The target was a TIGR02530 family flagellar biosynthesis protein from Pseudalkalibacillus.

Target sequence: MQRIYQSPITSSIQPNSKVVASNKRDTSTFKDYLHGQVKELKVSKHAGTRLAERNINIDQPTWDRISIKLSEANDKGIKDSLVLVGEAALVVNTDNNTVITAMNRKEASDHIFSNINGAIVLN

Starting antibody Fv, with heavy and light chains each numbered sequentially: VH: QVQLVQSGAEVKKPGSSVKVSCKASGYTSNVNNIHWVRQAPGQGLEWIGYISTIDGDTEYNQNFKDKATITADESTNTAYMELSSLRSEDTAFYFCARFDNTGAYWGQGTTVTVSS VL: DIQLTQSPSSLSASVGDRVTMSCKSSQSVYSSYNNKNLLAWYQQKPGKAPKLLIYWADKLKSGVPSRFSGSGSGTDFTLTISSLQPEDIATYYCHQTYKLSTFGGGTKLEIK

The two are predicted to dock like this:
Amino acid sequence: MQRIYQSPITSSIQPNSKVVASNKRDTSTFKDYLHGQVKELKVSKHAGTRLAERNINIDQPTWDRISIKLSEANDKGIKDSLVLVGEAALVVNTDNNTVITAMNRKEASDHIFSNINGAIVLN
Amino acid sequence: QVQLVQSGAEVKKPGSSVKVSCKASGYTSNVNNIHWVRQAPGQGLEWIGYISTIDGDTEYNQNFKDKATITADESTNTAYMELSSLRSEDTAFYFCARFDNTGAYWGQGTTVTVSS
Amino acid sequence: DIQLTQSPSSLSASVGDRVTMSCKSSQSVYSSYNNKNLLAWYQQKPGKAPKLLIYWADKLKSGVPSRFSGSGSGTDFTLTISSLQPEDIATYYCHQTYKLSTFGGGTKLEIK
């Protein structure tokens, strides 16, 4: 039904990346570099309305992080992804780089996702 | 409703360090970054940095990179800010805060006084 | 880094006056994720935490008196108090969260 792509990709990336180092270098410059490599994620009118109706608030740094993870997922052939972030569940098309719909994590627990070929979990 | 409760006032000598806590309660986890903000006596608000409670990543104002260290303990819903090598100009009121898209939640503030 | 420049730095007005103050950003604070300008206005009284008045540049926070309003887009933003009240004595800050976080220098408002 679904693959767990989370195993080889974690928020604390191992061995091949010095860029995950926890040193105090200028992370805003590194973040800007990563944004230059990644298409900006769009939020559909439908998804935006649902986020507003549910009082789901995702701040700018978290949106940026979601965008980076979706770019990684697209490179691995994931087309439609379920993204779990805090109290939100998002359905995202990685080819269009668009959030198609959104719901509370509670709503998602009772929902059947039939067109998802990948998932990204950000707690 | 989100509440942020900070540790009490601190009086410290130059050269020492201080660790201020910020405990969150009542919060839904839609947005989990905790920010720290300084206000020196009679001065404006200065952003220090934040910590993501999702993955522990931090971002700092360049002016505070060698002064402040922000950490968090997810099990207690508490963020910390440690100020090192204290000087008299570090005397200030320190807030923790959450900045949601439609809301802002501030701790009550912690006075740190550095004097010989 | 995004710099926010507030003007004037201080302002004196009478009860009942219309008061405006400006916040200018060194670059756009518009988020395509929210389709909003990520600029907020805060009121701060001595010894207290800042209180959110306006978010997304022009949205009034619930519970804030309707005499407060925000306007602007891109880089130029305005806070307006339509009829100044005695309890509005405070320092007002603009705040952006589009790229990291930045506060303006503040506008101190006093009653004549």
């Amino acid at each position: 039904m679904q693959r767990i792509y989370q195993s080889p990709i974690t928020s604390s990336i191992q061995p091949n990346s010095k860029v995950v180092a926890s040193n105090k270098r200028d992370t805003s410059t590194f973040k800007d570099y990563l944004h230059g490599q990644v298409k900006e994620l769009k939020v559909s009118k439908h998804a935006g309305t649902r986020l507003a109706e549910r009082n789901i608030n995702i701040d700018q740094p978290t949106w940026d992080r979601i965008s980076i993870k979706l770019s990684e997922a697209n490179d691995k052939g994931i087309k439609d992804s379920l993204v779990l972030v805090g109290e939100a569940a998002l359905v995202v098309n990685t080819d269009n780089n668009t959030v198609i719909t959104a719901m509370n994590r509670k709503e998602a627990s009772d929902h059947i996702f039939s067109n998802i070929n990948g998932a990204i979990v950000l707690n | 409703q989100v509440q942020l409760v900070q540790s009490g006032a601190e009086v410290k000598k130059p050269g020492s360090s201080v660790k201020v806590s910020c405990k969150a309660s009542g919060y839904t986890s839609n947005v989990n970054n905790i920010h720290w903000v300084r206000q020196a006596p009679g001065q404006g608000l200065e952003w220090i940095g934040y910590i993501s409670t999702i993955d522990g990543d931090t971002e700092y104002n360049q002016n505070f990179k060698d002064k402040a260290t922000i950490t968090a303990d997810e099990s207690t819903n508490t963020a910390y800010m440690e100020l090192s090598s204290l000087r008299s100009e570090d005397t200030a009121f320190y807030f923790c805060a959450r900045f949601d898209n439609t809301g802002a939640y501030w701790g009550q503030g912690t006075t740190v006084t550095v004097s010989s | 880094d995004i710099q926010l420049t507030q003007s004037p730095s201080s302002l004196s007005a009478s009860v009942g006056d219309r008061v405006t103050m400006s916040c200018k950003s060194s670059q756009s604070v518009y988020s395509s994720y929210n389709n909003k300008n990520l600029l907020a206005w805060y009121q701060q009284k001595p010894g207290k935490a800042p209180k959110l008045l306006i978010y997304w540049a022009d949205k009034l926070k619930s519970g804030v008196p309707s005499r407060f309003s925000g306007s602007g887009s891109g880089t130029d933003f305005t806070l307006t108090i339509s009829s100044l009240q005695p309890e509005d004595i405070a320092t007002y800050y603009c705040h952006q969260t589009y790229k990291l976080s930045t506060f303006g220098g503040g506008t101190k408002l006093e009653i004549k």

All structures and binding effects were computed rather than measured.

In the first step, heavy Asn30→Tyr was predicted to be detrimental to binding. The asparagine, in CDR-H1, had hydrogen-bonded to the backbone of target Asn55 and rested against target Asn57. The variant could not be placed reliably on the target, perhaps because a bulky ring could not reproduce the short amide's hydrogen bond. The starting design remained the baseline.

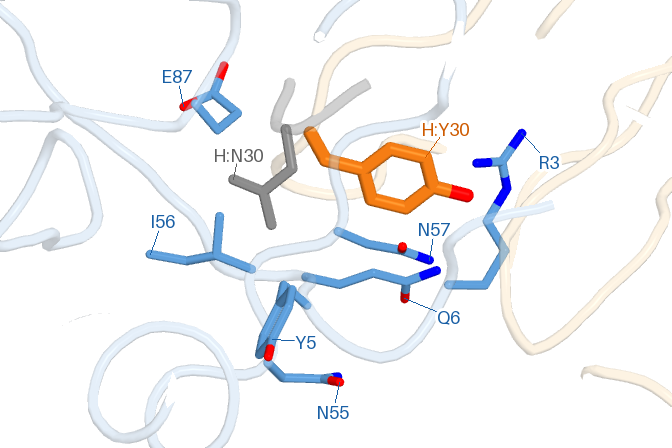
Heavy Asn30→Tyr, with the old side chain in gray, the new one in orange, and target residues including Asn55 and Asn57 in blue. Only one of the repeated predictions is pictured each time, with dashes for its possible hydrogen bonds; the discussion ignores those that don't recur across predictions.

With light Lys61→Gln + Tyr98→Lys, the binder was expected to bind more tightly. Light position 61, in CDR-L2, made no lasting target contact before or after. In CDR-L3, light Tyr98 had lain against target Gln60, whereas the lysine formed a salt bridge with target Glu40. The pose shifted, bringing heavy Val31 against target Val85 and Gly86 and giving light Tyr33 a hydrogen bond to the backbone of target Asp64. The new charge pair was a plausible cause, but neither replacement was tested alone. Both entered the baseline.

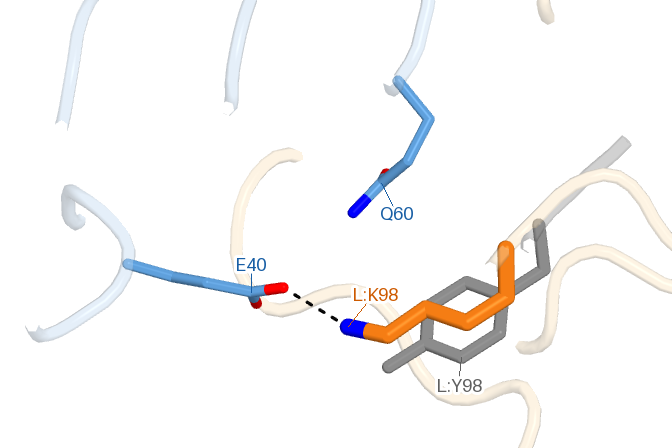
Light Tyr98→Lys, with target Glu40 and Gln60.

The light Ser32→Lys variant showed reduced predicted binding. This CDR-L1 serine had hydrogen-bonded to target Glu40 through both backbone and side chain, and also to the backbone of target Leu41. Lysine only grazed these residues, and as the pose shifted, light Tyr33 lost its packing and backbone hydrogen bond with target Asp64. A positive charge near a glutamate apparently could not make up for a small, well-placed hydroxyl. Serine was retained.

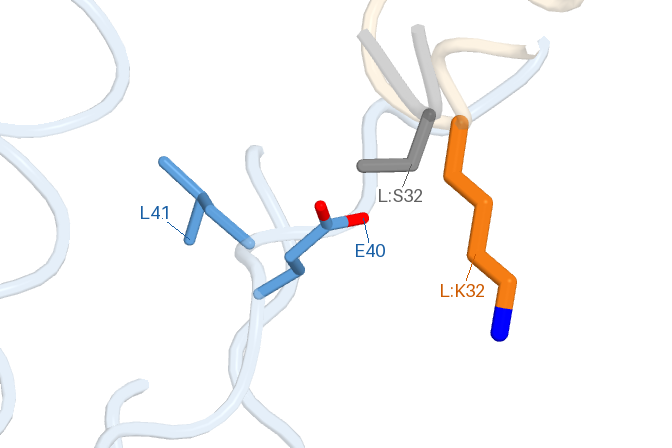
Light Ser32→Lys, with target Glu40 and Leu41.

After heavy Ser52→Lys, modelled binding was far worse than that of the baseline. The serine, in CDR-H2, had hydrogen-bonded to target Arg65, and the variant had no dependable pose. A long cationic side chain could have crowded the site or repelled the arginine, and this step did not distinguish the two. The replacement was discarded.

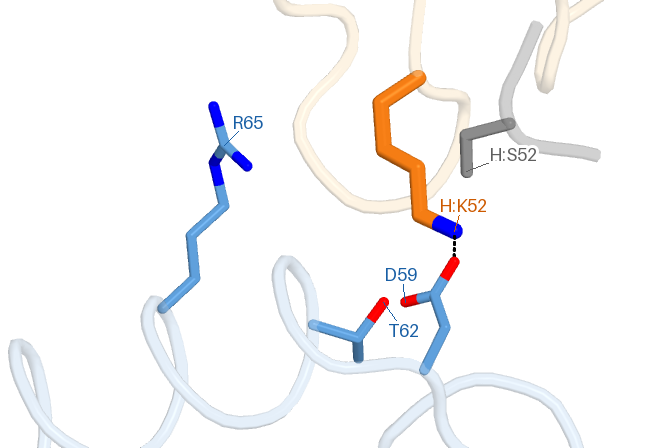
Heavy Ser52→Lys, with target Asp59, Thr62 and Arg65.

The computed effect of light Ser31→Tyr on binding, judged against the baseline, was a large reduction. The CDR-L1 serine had formed a hydrogen bond with target Gln60, but with tyrosine the complex became uncertain. Tyrosine also has a hydroxyl, yet carries it at the far end of a rigid ring, which suggested that reach and bulk mattered here. The baseline was unchanged.

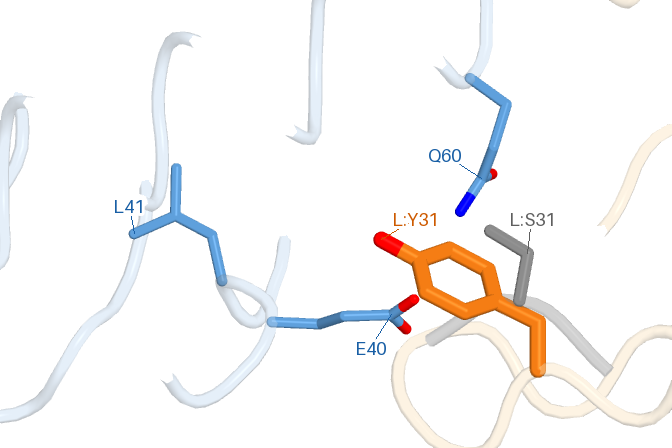
Light Ser31→Tyr, overlaid on the baseline pose, with target Glu40, Leu41 and Gln60.

Applied together, heavy Ile54→Val + light Leu38→Tyr were predicted to be highly detrimental to binding. Heavy Ile54, in CDR-H2, had packed against target Leu122 and Asn123, and light Leu38, in CDR-L1, against target Gln60. No convincing pose emerged. Shortening one side chain may have loosened its packing, and enlarging the other may have caused crowding, but the loss could not be assigned to either. Neither was kept.

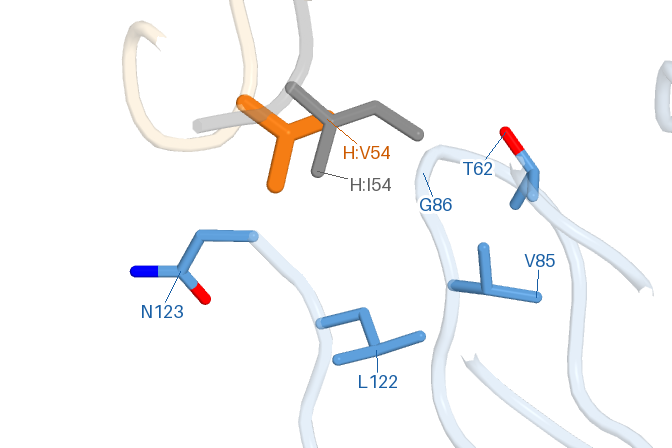
Heavy Ile54→Val, overlaid on the baseline pose, with target residues including Val85, Leu122 and Asn123.

With heavy Asn33→Glu + Asp55→Ile, the binder was expected to bind much less tightly. Heavy Asn33, in CDR-H1, had hydrogen-bonded to target Asp59, while heavy Asp55, in CDR-H2, had formed a salt bridge with target Arg65. The variant's placement was unresolved. The first replacement put an acid where it could repel another acid, and the second removed a charge partner of the arginine. Either or both could have been responsible, and the pair was dropped.

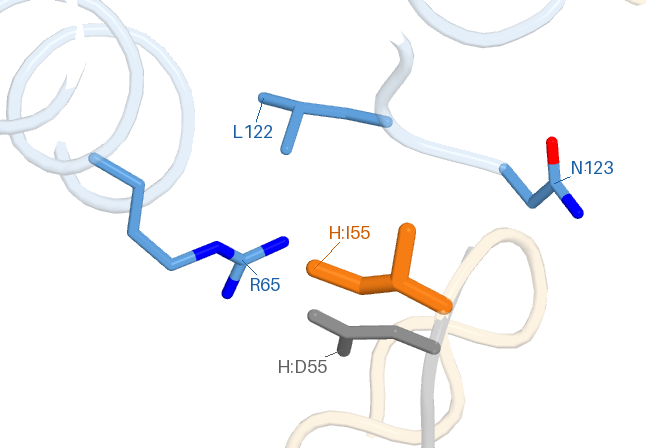
Heavy Asp55→Ile, overlaid on the baseline pose, with target Arg65, Leu122 and Asn123.

The light Tyr33→Trp variant showed greatly reduced predicted binding. This CDR-L1 tyrosine had nestled among target Glu40, Leu41, Gln60, Trp63 and Asp64. It had also hydrogen-bonded to the target backbone at Trp63 and Asp64 and to the side chains of target Asp64 and Ser67. Tryptophan gave no trustworthy pose. Although aromatic, it is larger and lacks the hydroxyl, so it probably could not sustain this network. Tyrosine stayed.

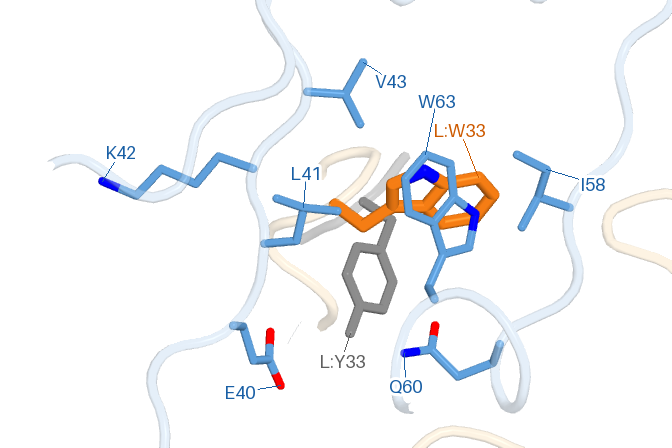
Light Tyr33→Trp, with target residues including Leu41, Gln60 and Trp63.

After heavy Ser52→Glu, modelled binding fell far below that of the baseline. Glutamate could in principle have turned the serine's hydrogen bond with target Arg65 into a salt bridge, but no reliable complex was found. Since long side chains of both charges had now fared badly, limited space was a likelier explanation than charge alone. Serine was again retained.

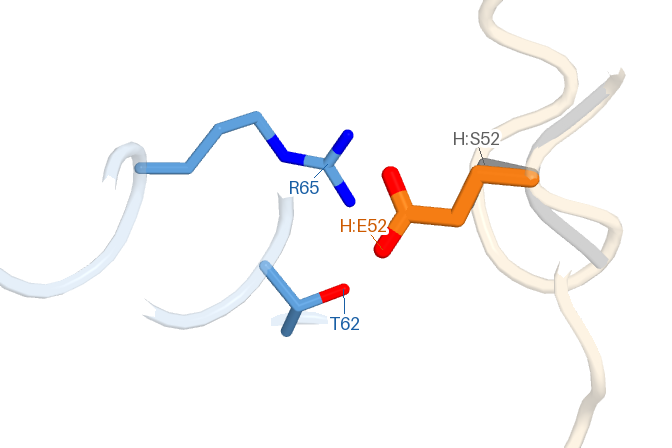
Heavy Ser52→Glu, overlaid on the baseline pose, with target Thr62 and Arg65.

The computed effect of heavy Phe99→Gln was a large reduction in binding. The phenylalanine, in CDR-H3, had only brushed target Asp59, yet the variant could not be positioned with confidence. Target contacts did not explain the result, although the ring may have supported the shape of the loop. The replacement was set aside.

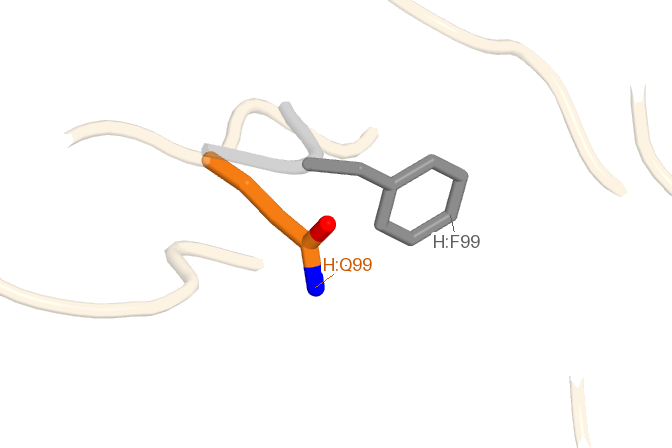
Heavy Phe99→Gln, overlaid on the baseline pose, with no target residue near enough to be drawn.

Light Asn34→Thr was predicted to be beneficial for binding. Neither residue at this CDR-L1 position touched the target consistently, so direct contacts offered no explanation. The β-branched threonine might have steadied the loop that presented light Ser31, Ser32 and Tyr33. It was carried into the baseline.

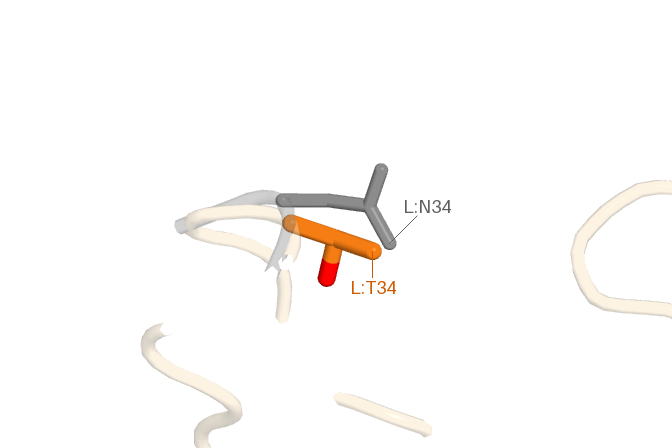
Light Asn34→Thr, with no target residue near enough to be drawn.

With light Leu38→Ser + Lys98→Leu, the binder was expected to bind far less tightly. Light Leu38 had leaned on target Gln60, and light Lys98 had paired with target Glu40. The variant lacked a well-defined pose. Serine offers little packing surface and leucine cannot form a salt bridge, so either change could have contributed. The baseline kept both of its residues.

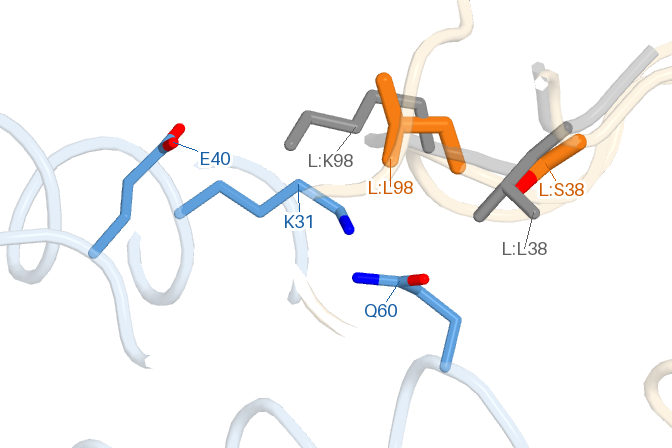
Light Leu38→Ser + Lys98→Leu, with target Lys31, Glu40 and Gln60.

The light Tyr33→Phe variant showed sharply reduced predicted binding. The ring still lay against target Glu40, Leu41, Gln60 and Trp63 and now reached target Val43, but the hydrogen bonds to target Trp63, Asp64 and Ser67 were gone. In the shifted pose, heavy Glu59 met target Phe30 and light Lys99 hydrogen-bonded to the backbone of target Leu34, without offsetting the loss. Because phenylalanine differs from tyrosine only by the hydroxyl, this step pointed to that group as an anchor, consistent with the tryptophan result. Tyrosine was kept.

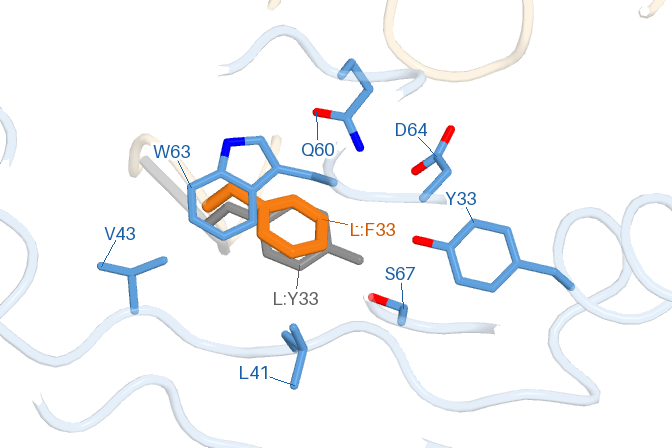
Light Tyr33→Phe, with target residues including Trp63, Asp64 and Ser67.

After heavy Asn33→Ala, modelled binding was better than that of the baseline. The asparagine side chain had hydrogen-bonded to target Asp59, and alanine engaged the same residue through its own backbone. As the pose adjusted, the backbone of heavy Val31 gained a hydrogen bond to target Thr62, while heavy Asn32 bonded to the backbone of target Asn57 and packed against target Ile58. The smaller side chain probably let CDR-H1 settle closer to the target. Alanine joined the baseline.

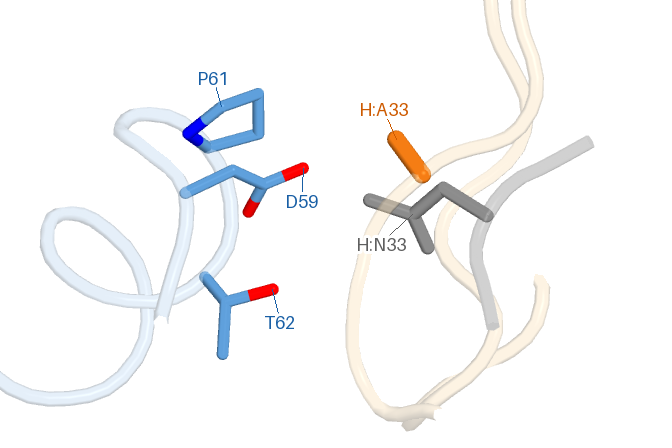
Heavy Asn33→Ala, with target Asp59, Pro61 and Thr62.

Judged against this baseline, the computed effect of light Ser31→Arg was a large reduction in binding. Arginine exchanged the serine's hydrogen bond to target Gln60 for packing and a salt bridge with target Glu40. Light Tyr33 gained contact with target Lys42 and Val43 but lost hydrogen bonds to the target's Trp63 backbone and Asp64 side chain, and light Ser32 lost its bond to the backbone of target Leu41. As with tyrosine at this position, bulk seemed poorly tolerated, here disturbing the neighbours. Serine remained.

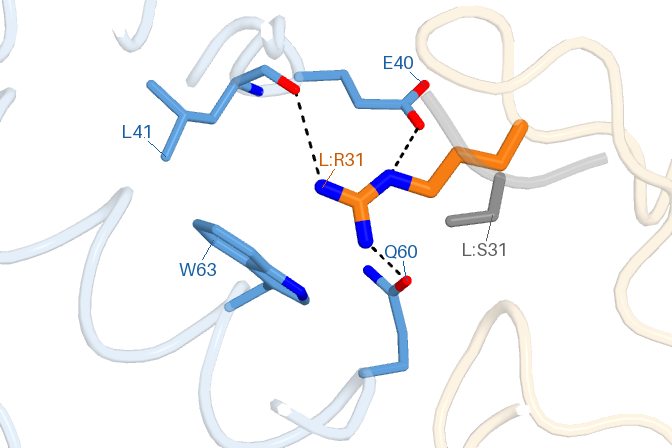
Light Ser31→Arg, with target Glu40, Leu41, Gln60 and Trp63.

The best design overall combined heavy Asn33→Ala with light Asn34→Thr + Lys61→Gln + Tyr98→Lys. It was predicted to bind far better than the starting design, and its interface was modelled with confidence.

Final sequence: VH: QVQLVQSGAEVKKPGSSVKVSCKASGYTSNVNAIHWVRQAPGQGLEWIGYISTIDGDTEYNQNFKDKATITADESTNTAYMELSSLRSEDTAFYFCARFDNTGAYWGQGTTVTVSS VL: DIQLTQSPSSLSASVGDRVTMSCKSSQSVYSSYTNKNLLAWYQQKPGKAPKLLIYWADKLQSGVPSRFSGSGSGTDFTLTISSLQPEDIATYYCHQTKKLSTFGGGTKLEIK

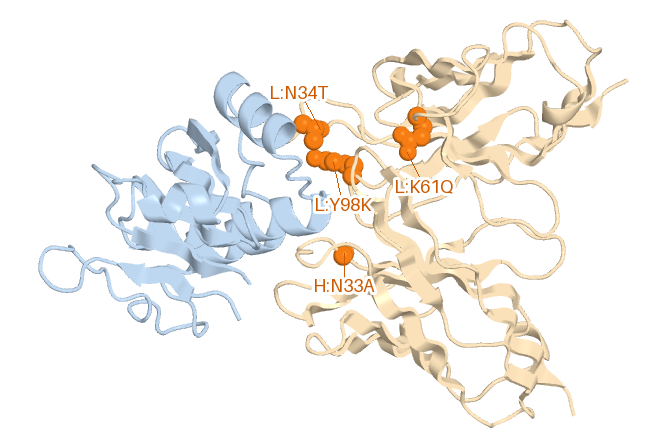
The whole final complex, with the target in pale blue, the binder in pale orange and the replaced side chains as orange spheres.

On the light chain, the predictions favored tyrosine at position 33, supplying both a ring and a hydroxyl to the site around target Leu41, Trp63, Asp64 and Ser67. They also favored small hydrogen-bonding serines at light 31 and 32, facing target Gln60 and Glu40, and threonine at light 34. Light Lys98 opposite target Glu40 and light Leu38 against target Gln60 appeared useful, although both were varied only in paired replacements.

On the heavy chain, the predictions favored alanine at position 33, allowing backbone contact with target Asp59, along with serine at 52 and phenylalanine at 99. In the final model, heavy Tyr50, Ser52, Asp55 and Asp57 surrounded target Arg65 with hydroxyl and acidic groups, and heavy Ile54 provided nonpolar packing against target Leu122. The predictions argued against enlarging the interface serines, even to offer a complementary charge, and against exchanging light Tyr33 for an aromatic residue without its hydroxyl.